# Side-chain recognition between a minibinder and a clostridial TFIIB-type domain-containing protein

The starting design is an 84-residue minibinder whose two helices lie along a largely helical stretch of its target, a TFIIB-type domain-containing protein from Clostridia.

Target sequence, possibly one domain of the protein: MNTLKEKVAYLQGLAEGLKLDDSSKEGKILLGVLELLSDMSQTVSELEEDVEELEDYVDCIDDDLAALEEDEDDDFVEIVCPHCGETVYFDPDCLDDEDEPLCPSCGKALLEEDEDAQ

Starting design: HRRRRTRPERARRRRRALREILQQFRASLRRALDALAQALELLAQAIRKGDSDEIRAMIIAILSILATILEIIDAIREFRRQLS

This is the structural model for those sequences.
């Protein structure tokens, strides 16, 4: 039910019943406002449909993305960064590489290698 | 105990953020439409009374509310364009 369209139609009927015309400054503006309101009520109805369709579109995209990008393996690893204290999750398979894991927040090494001589 | 955030987990967060933005647009539009409906009812009452000052005040309020609605429409259309 669109109460805006009903209220606009009521005001249009009231203006006709009171014989408002464009012979006065108030009549000119009021009639123009009523025409604008009629156009706006149609535009708003179309926008409400567009928003609903957009919400449905977002739902469909997420389902498709999850099906395509799902990673089915893996124990993940949680480490608290000793430098900034942020909790970081990463794949232990990445640790098999020669690269050291870096904190995505501060950029420093998550695993300290201290080989300095005394 | 150690966990990695996956691409599906990031996608779910993005979807929730997008839905929240759309809900905010819908809420803002609803509030503006409710204000317009109230202003239209007051305008009808002013017309029945023949109160020229009150009619003028309601016309000004209605025009301001319509400008707000147009801004909301533009924001939603721009948001839609950025998603495509």
């Amino acid at each position: 039910m669109n109460t805006l369209k009903e209220k606009v139609a009521y005001l249009q009927g009231l203006a006709e019943g009171l014989k408002l015309d464009d012979s006065s400054k108030e009549g000119k503006i009021l009639l123009g406002v009523l025409e604008l309101l009629s156009d706006m009520s149609q535009t708003v109805s179309e926008l409400e449909e567009d928003v609903e369709e957009l919400e449905d579109y977002v739902d469909c995209i997420d389902d498709d993305l999850a099906a395509l990008e799902e990673d089915e393996d893996d124990d993940f690893v949680e480490i608290v960064c000793p430098h900034c204290g942020e909790t970081v999750y990463f794949d232990p398979d990445c640790l098999d590489d020669e690269d050291e894991p870096l904190c995505p927040s501060c950029g420093k090494a998550l695993l300290e290698e201290d080989e300095d001589a005394q | 105990h150690r966990r990695r955030r996956t691409r599906p987990e990031r996608a779910r967060r993005r979807r929730r953020a997008l839905r929240e933005i759309l809900q905010q647009f819908r809420a803002s539009l609803r509030r503006a439409l409710d204000a317009l409906a109230q202003a239209l009812e007051l305008l009808a009452q002013a017309i029945r009374k023949g109160d020229s000052d009150e009619i003028r005040a309601m016309i000004i309020a209605i025009l301001s509310i319509l400008a707000t609605i147009l801004e909301i429409i533009d924001a939603i259309r721009e948001f839609r364009r950025q998603l495509s």

The binder's first helix runs from target D62 back to target K7, Y10 and L14, and its second returns along target L30, M40, L47 and L54. Most contacts are hydrophobic, supplemented by salt bridges from binder arginines to acidic target residues.

All structures and binding outcomes here come from computation, not experiment. Each variant is compared with its parent, the best design so far, and substitutions always refer to the binder.

## The acidic stretch and the hydrophobic face

Consider R4I+R15Y+R26N, which replaces arginines contacting target F76, Y89 and F90 (R4), target D62 (R15) and target E55 (R26). Predicted binding is about the same, and the parent stays. Y15 lies against target V58, I61 and L65, I4 and N26 largely disengage, and binder R12 takes over the salt bridge to target D62. These gains may offset the losses.

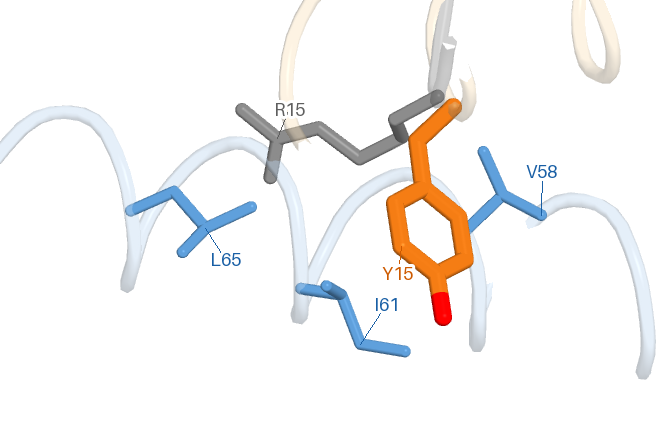
R15Y beside target V58, I61 and L65, with the old binder overlaid on the new pose (old side chain gray, new orange, target residues blue). These views use one predicted model apiece and draw its polar contacts as dashes; the text counts only contacts that most of the models share.

I47L+L66M+I76F alters residues that meet target L14 and L18 (I47), target L36, L37 and M40 (L66), and target L47 and V51 (I76). The modelled grip is tighter, making this variant the parent. Binder L47 trades target L18 for L30, M66 keeps the same partners, and binder F76 additionally reaches target D50 and L54. The ring's broader coverage plausibly helps, although its contribution is not isolated.

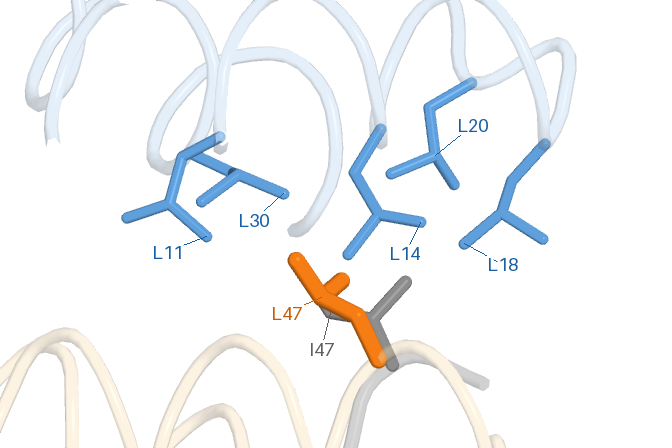
I47L among target L11, L14, L18, L20 and L30.

L18I+L33M+I59W changes side chains resting on target Y57 and V58, target V44, and target I29 and L30, respectively. In silico, it should lower affinity, and it is discarded. I18 only grazes target V58, M33 keeps target V44, and W59 adds target V33. Binder L43 and L47 lose target L30 as the pose shifts, suggesting that the bulky indole displaces its neighbours.

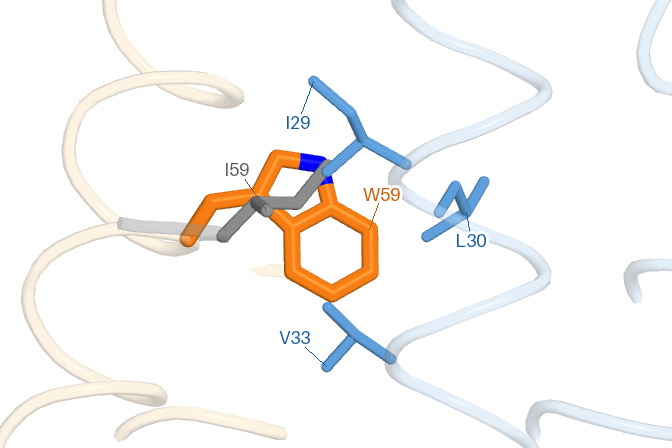
I59W with target I29, L30 and V33.

Next comes A17L+L33V+L43F, where A17 has no stable partner, L33 touches target V44, and L43 touches target L11 and L30. Predicted binding improves, and all three are carried forward. The pose shifts, L17 remains unengaged, V33 only brushes target V44, and F43 retains both target leucines. The ring may fill that hydrophobic space better, but the contacts do not identify the cause.

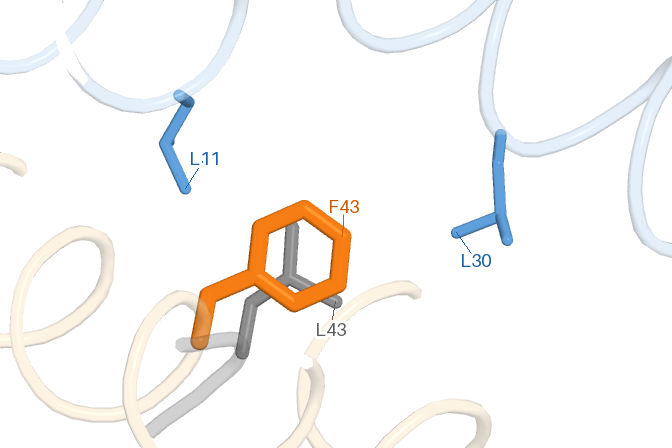
L43F with target L11 and L30.

## Around the target's N-terminal helix and M40

R19E+A44R+R48S affects R19, which meets target V58 and D62, A44, which rests on target Y10, and R48, which hydrogen-bonds to that tyrosine and touches target L14. The computed grip is looser, so the parent stands. R44 contacts target Y10 and L11, but E19 disengages and S48 loses the hydrogen bond. Lost polar contacts, and a carboxylate near an acidic surface, probably contribute.

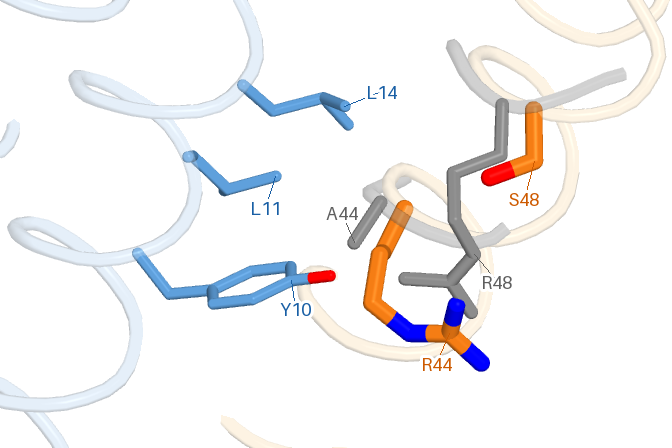
A44R+R48S with target Y10, L11 and L14.

A37S adds a hydroxyl to an alanine lying against target K7. In the model, affinity should hardly change, and alanine is retained. S37 touches the same lysine, suggesting that either small side chain fits.

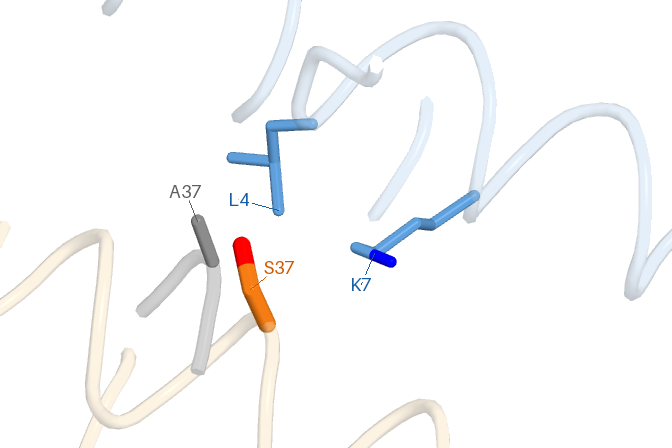
A37S with target L4 and K7.

Consider I69L, which moves the branch point of a side chain touching target M40. It is predicted to improve binding and joins the parent. L69 keeps that contact and also reaches target V44. Because this substitution is made alone and preserves size, the gain likely reflects a better match of shape.

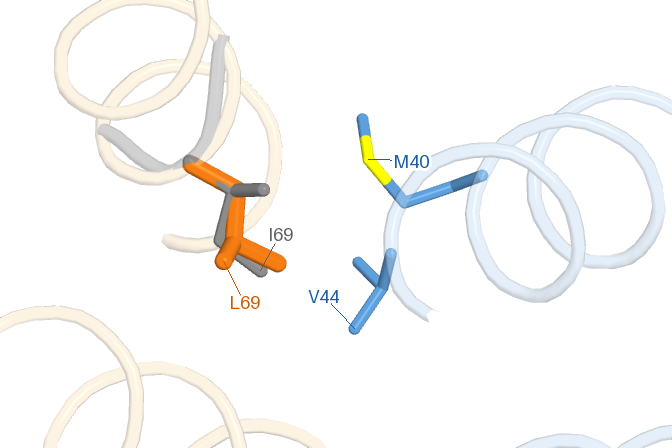
I69L with target M40 and V44.

In T6N+V33Y+F43I, the original T6 has no lasting contact, V33 grazes target L4 and V44, and F43 lies against target L11 and L30. The predicted grip is far looser, and the variant is dropped. N6 stays free, while Y33 meets target T3 and L4, hydrogen-bonding to the latter's backbone. In the shifted pose, I43 loses target L30 and binder L40 loses target L37. The new hydrogen bond apparently cannot repay the disrupted packing.

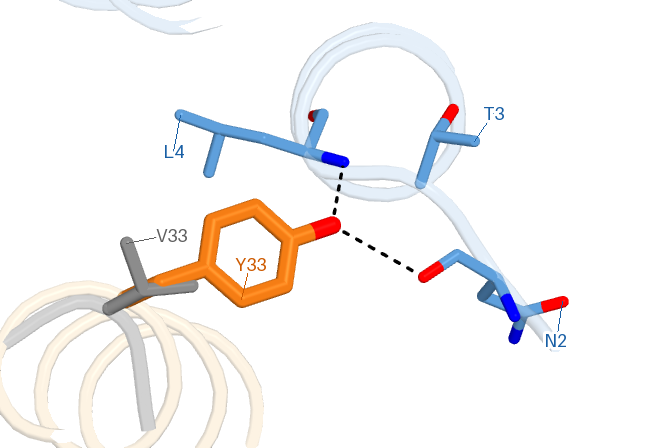
V33Y near target N2, T3 and L4, with the old binder overlaid on the new pose.

## Along both binder helices

R12Y+E41L+F76T replaces R12, on target L65 and E69, E41, marginally touching target K7, and F76, spanning target L47, D50, V51 and L54. In silico, affinity should fall, so the parent is kept. Y12 loses the salt bridge to target E69, L41 remains marginal, and T76 holds only target L47. Losing either the ring or the charge pair could account for the decline.

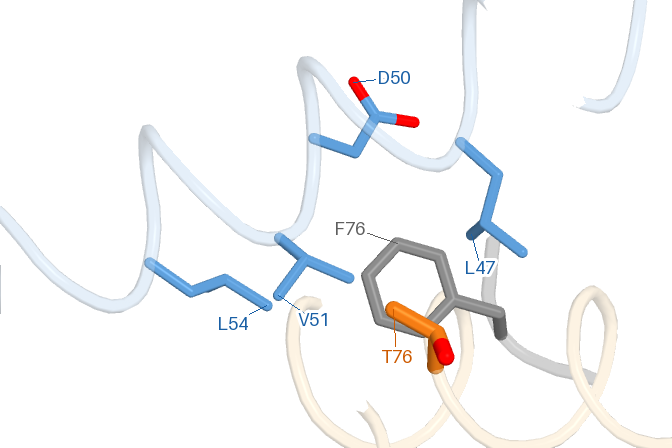
F76T with target L47, D50, V51 and L54.

Take R14K+L40E+I59L, where R14 is unengaged, L40 sits against target K7, L11 and L37, and I59 touches target L30. Predicted binding is much worse, and nothing is retained. K14 stays free and L59 adds target V33, but E40 keeps only target L11. The likeliest penalty is the cost of stripping water from a charge placed among leucines.

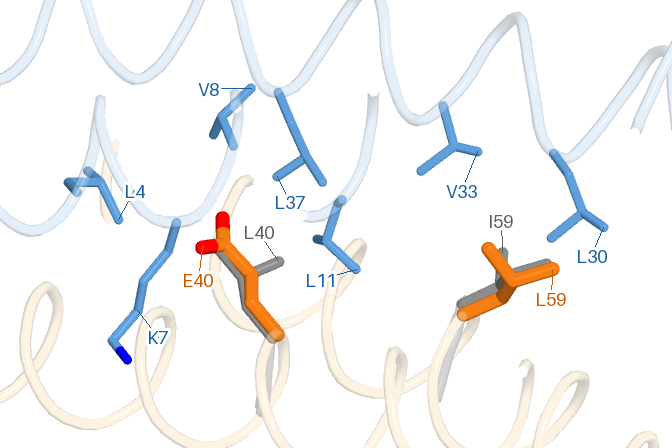
L40E+I59L with target residues including K7, L11, L30, V33 and L37.

R3P+R30Q+R80L removes two arginines without stable partners, along with R80, which pairs with target D50. The modelled grip loosens, leaving the parent in place. P3 and Q30 remain unengaged and L80 merely skims target L54. As the pose shifts, binder F76 loses target D50 and binder L83 loses target L54, so the salt bridge may help seat this helix end.

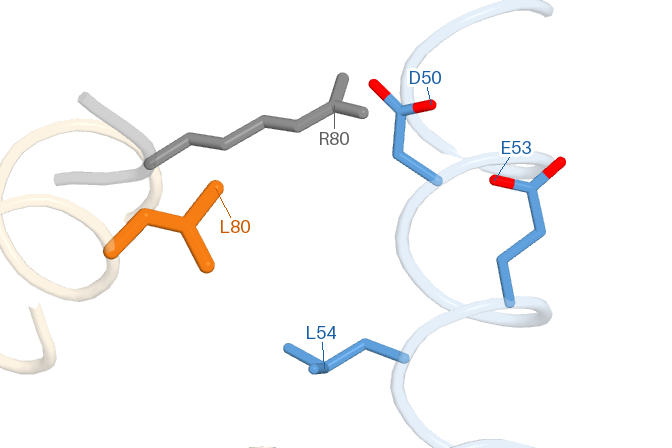
R80L with target D50, E53 and L54.

M66A truncates a methionine covering target L36, L37 and M40. By computation it should lower affinity, and methionine stays. A66 reaches only target M40, probably leaving a gap over the leucines that a longer side chain fills.

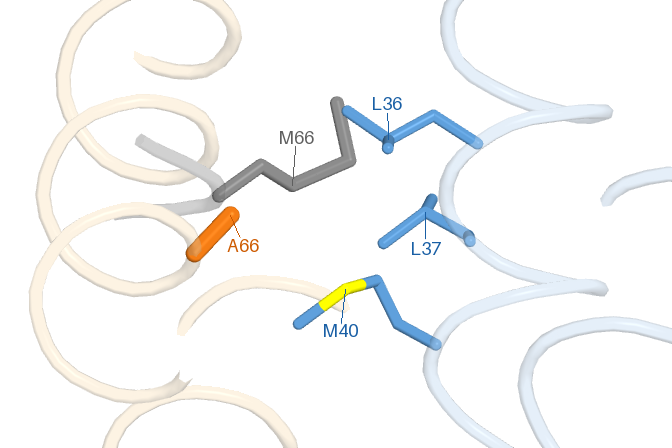
M66A with target L36, L37 and M40.

## The binder's N-terminus and the flanks of the interface

Consider T6V, at a loop position with no persistent target contact. It is expected to leave binding about the same and is not adopted. The pose shifts, but V6 only brushes target D91, presumably burying too little surface to matter.

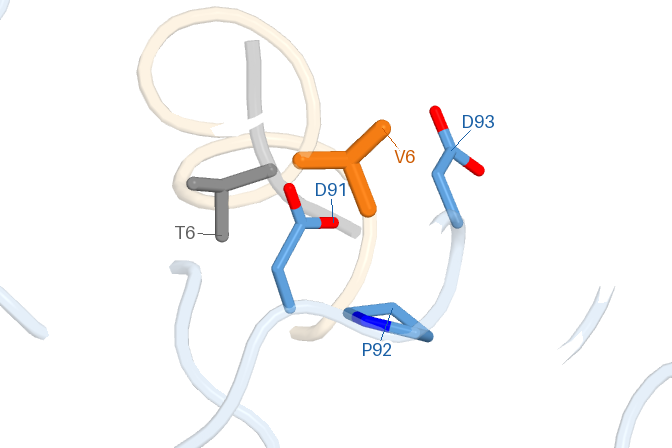
T6V near target D91, P92 and D93, with the old binder overlaid on the new pose.

P8I+R14N+L70A changes P8, on target L68, the unengaged R14, and L70, on target M40. The predicted grip is neither appreciably tighter nor looser, and the parent remains. I8 keeps its partner, N14 has none, and A70 scarcely reaches target M40. Binder M66 and L69 may cover that methionine adequately, or a new salt bridge from binder R5 to target E72 may compensate.

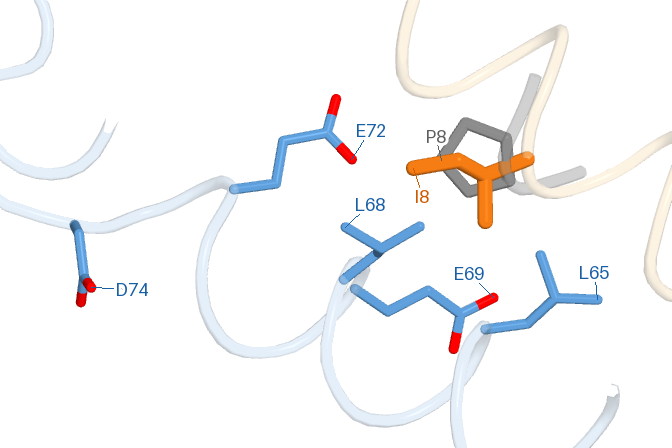
P8I with target L65, L68, E69, E72 and D74.

R30Q+Q45E+I59V alters two residues without stable contacts and shortens I59, which touches target L30. In silico, it should raise affinity, and it becomes the parent. Q30 and E45 stay unengaged, V59 lightly touches target L30 and V33, and binder I55 now settles on target L30. The smaller valine may let the helix reseat, though no single substitution can be credited.

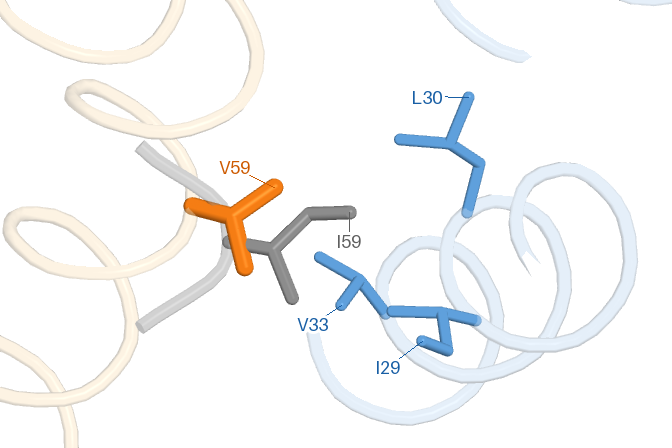
I59V with target I29, L30 and V33.

Now consider A37S in this parent, where alanine still meets target K7. Predicted binding is essentially unchanged, and the substitution is left out. Serine again preserves the contact, its hydroxyl apparently adding little.

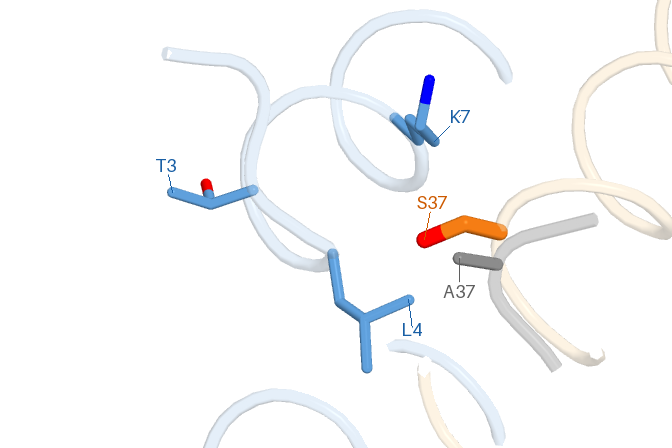
A37S with target T3, L4 and K7.

I62V+F79I+L83G shrinks I62, on target L37, and F79 and L83, both on target L54. The computed grip is looser, and the variant is set aside. V62 keeps its partner, whereas I79 and G83 disengage. Uncovering target L54 is the likely cost, and glycine may also fray the helix end.

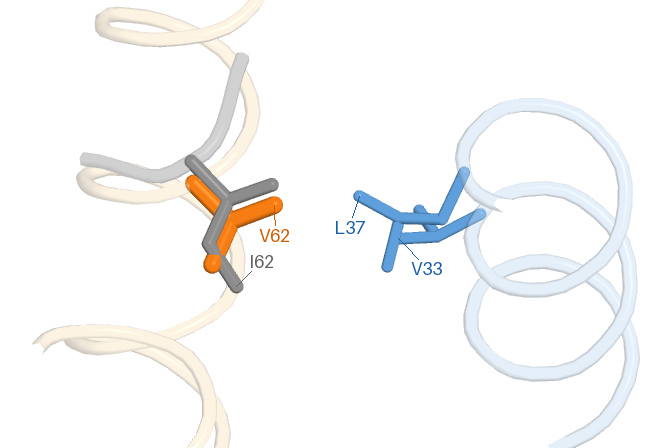
I62V with target V33 and L37.

## The interface as a whole

The best design carries A17L+R30Q+L33V+L43F+Q45E+I47L+I59V+L66M+I69L+I76F. It is predicted to bind far better than the start, with a confidently modelled interface.

Final sequence: HRRRRTRPERARRRRRLLREILQQFRASLQRAVDALAQALELFAEALRKGDSDEIRAMVIAILSIMATLLEIIDAFREFRRQLS

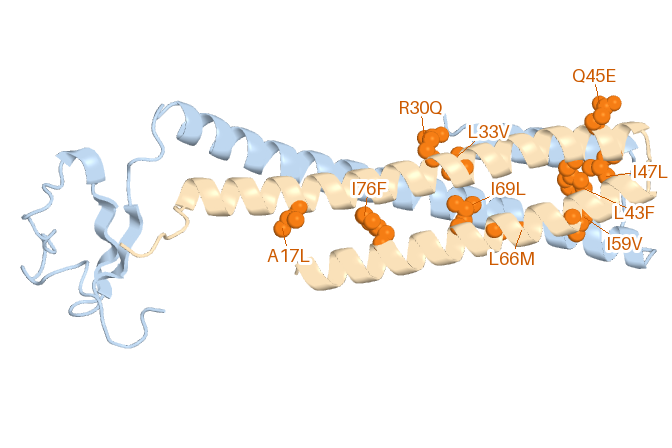
The final complex, with the target pale blue, the binder pale orange and side chains differing from the start as orange spheres.

The predictions favor a continuous hydrophobic strip fitted to the target's helices. Binder L40 and F43 cover target L11, L30 and L37, a long side chain at binder position 66 spans target L36, L37 and M40, and leucine at binder position 69 bridges target M40 and V44. Further along, binder F76 covers target L47 and V51 and joins binder F79 and L83 around target L54. Of these preferences, only those at positions 66 and 69 rest on single substitutions.

Beside the strip, the predictions favor retaining arginines that pair with target D50, D62 and E69, and binder R48 against target Y10. Alanine and serine serve equally at binder position 37, while valine suits positions 33 and 59. The less favorable variants, mostly combinations, argue against a charge at binder position 40, large aromatics at 33 or 59, smaller side chains at 43, 66, 76, 79 or 83, and a carboxylate facing the target's acidic stretch.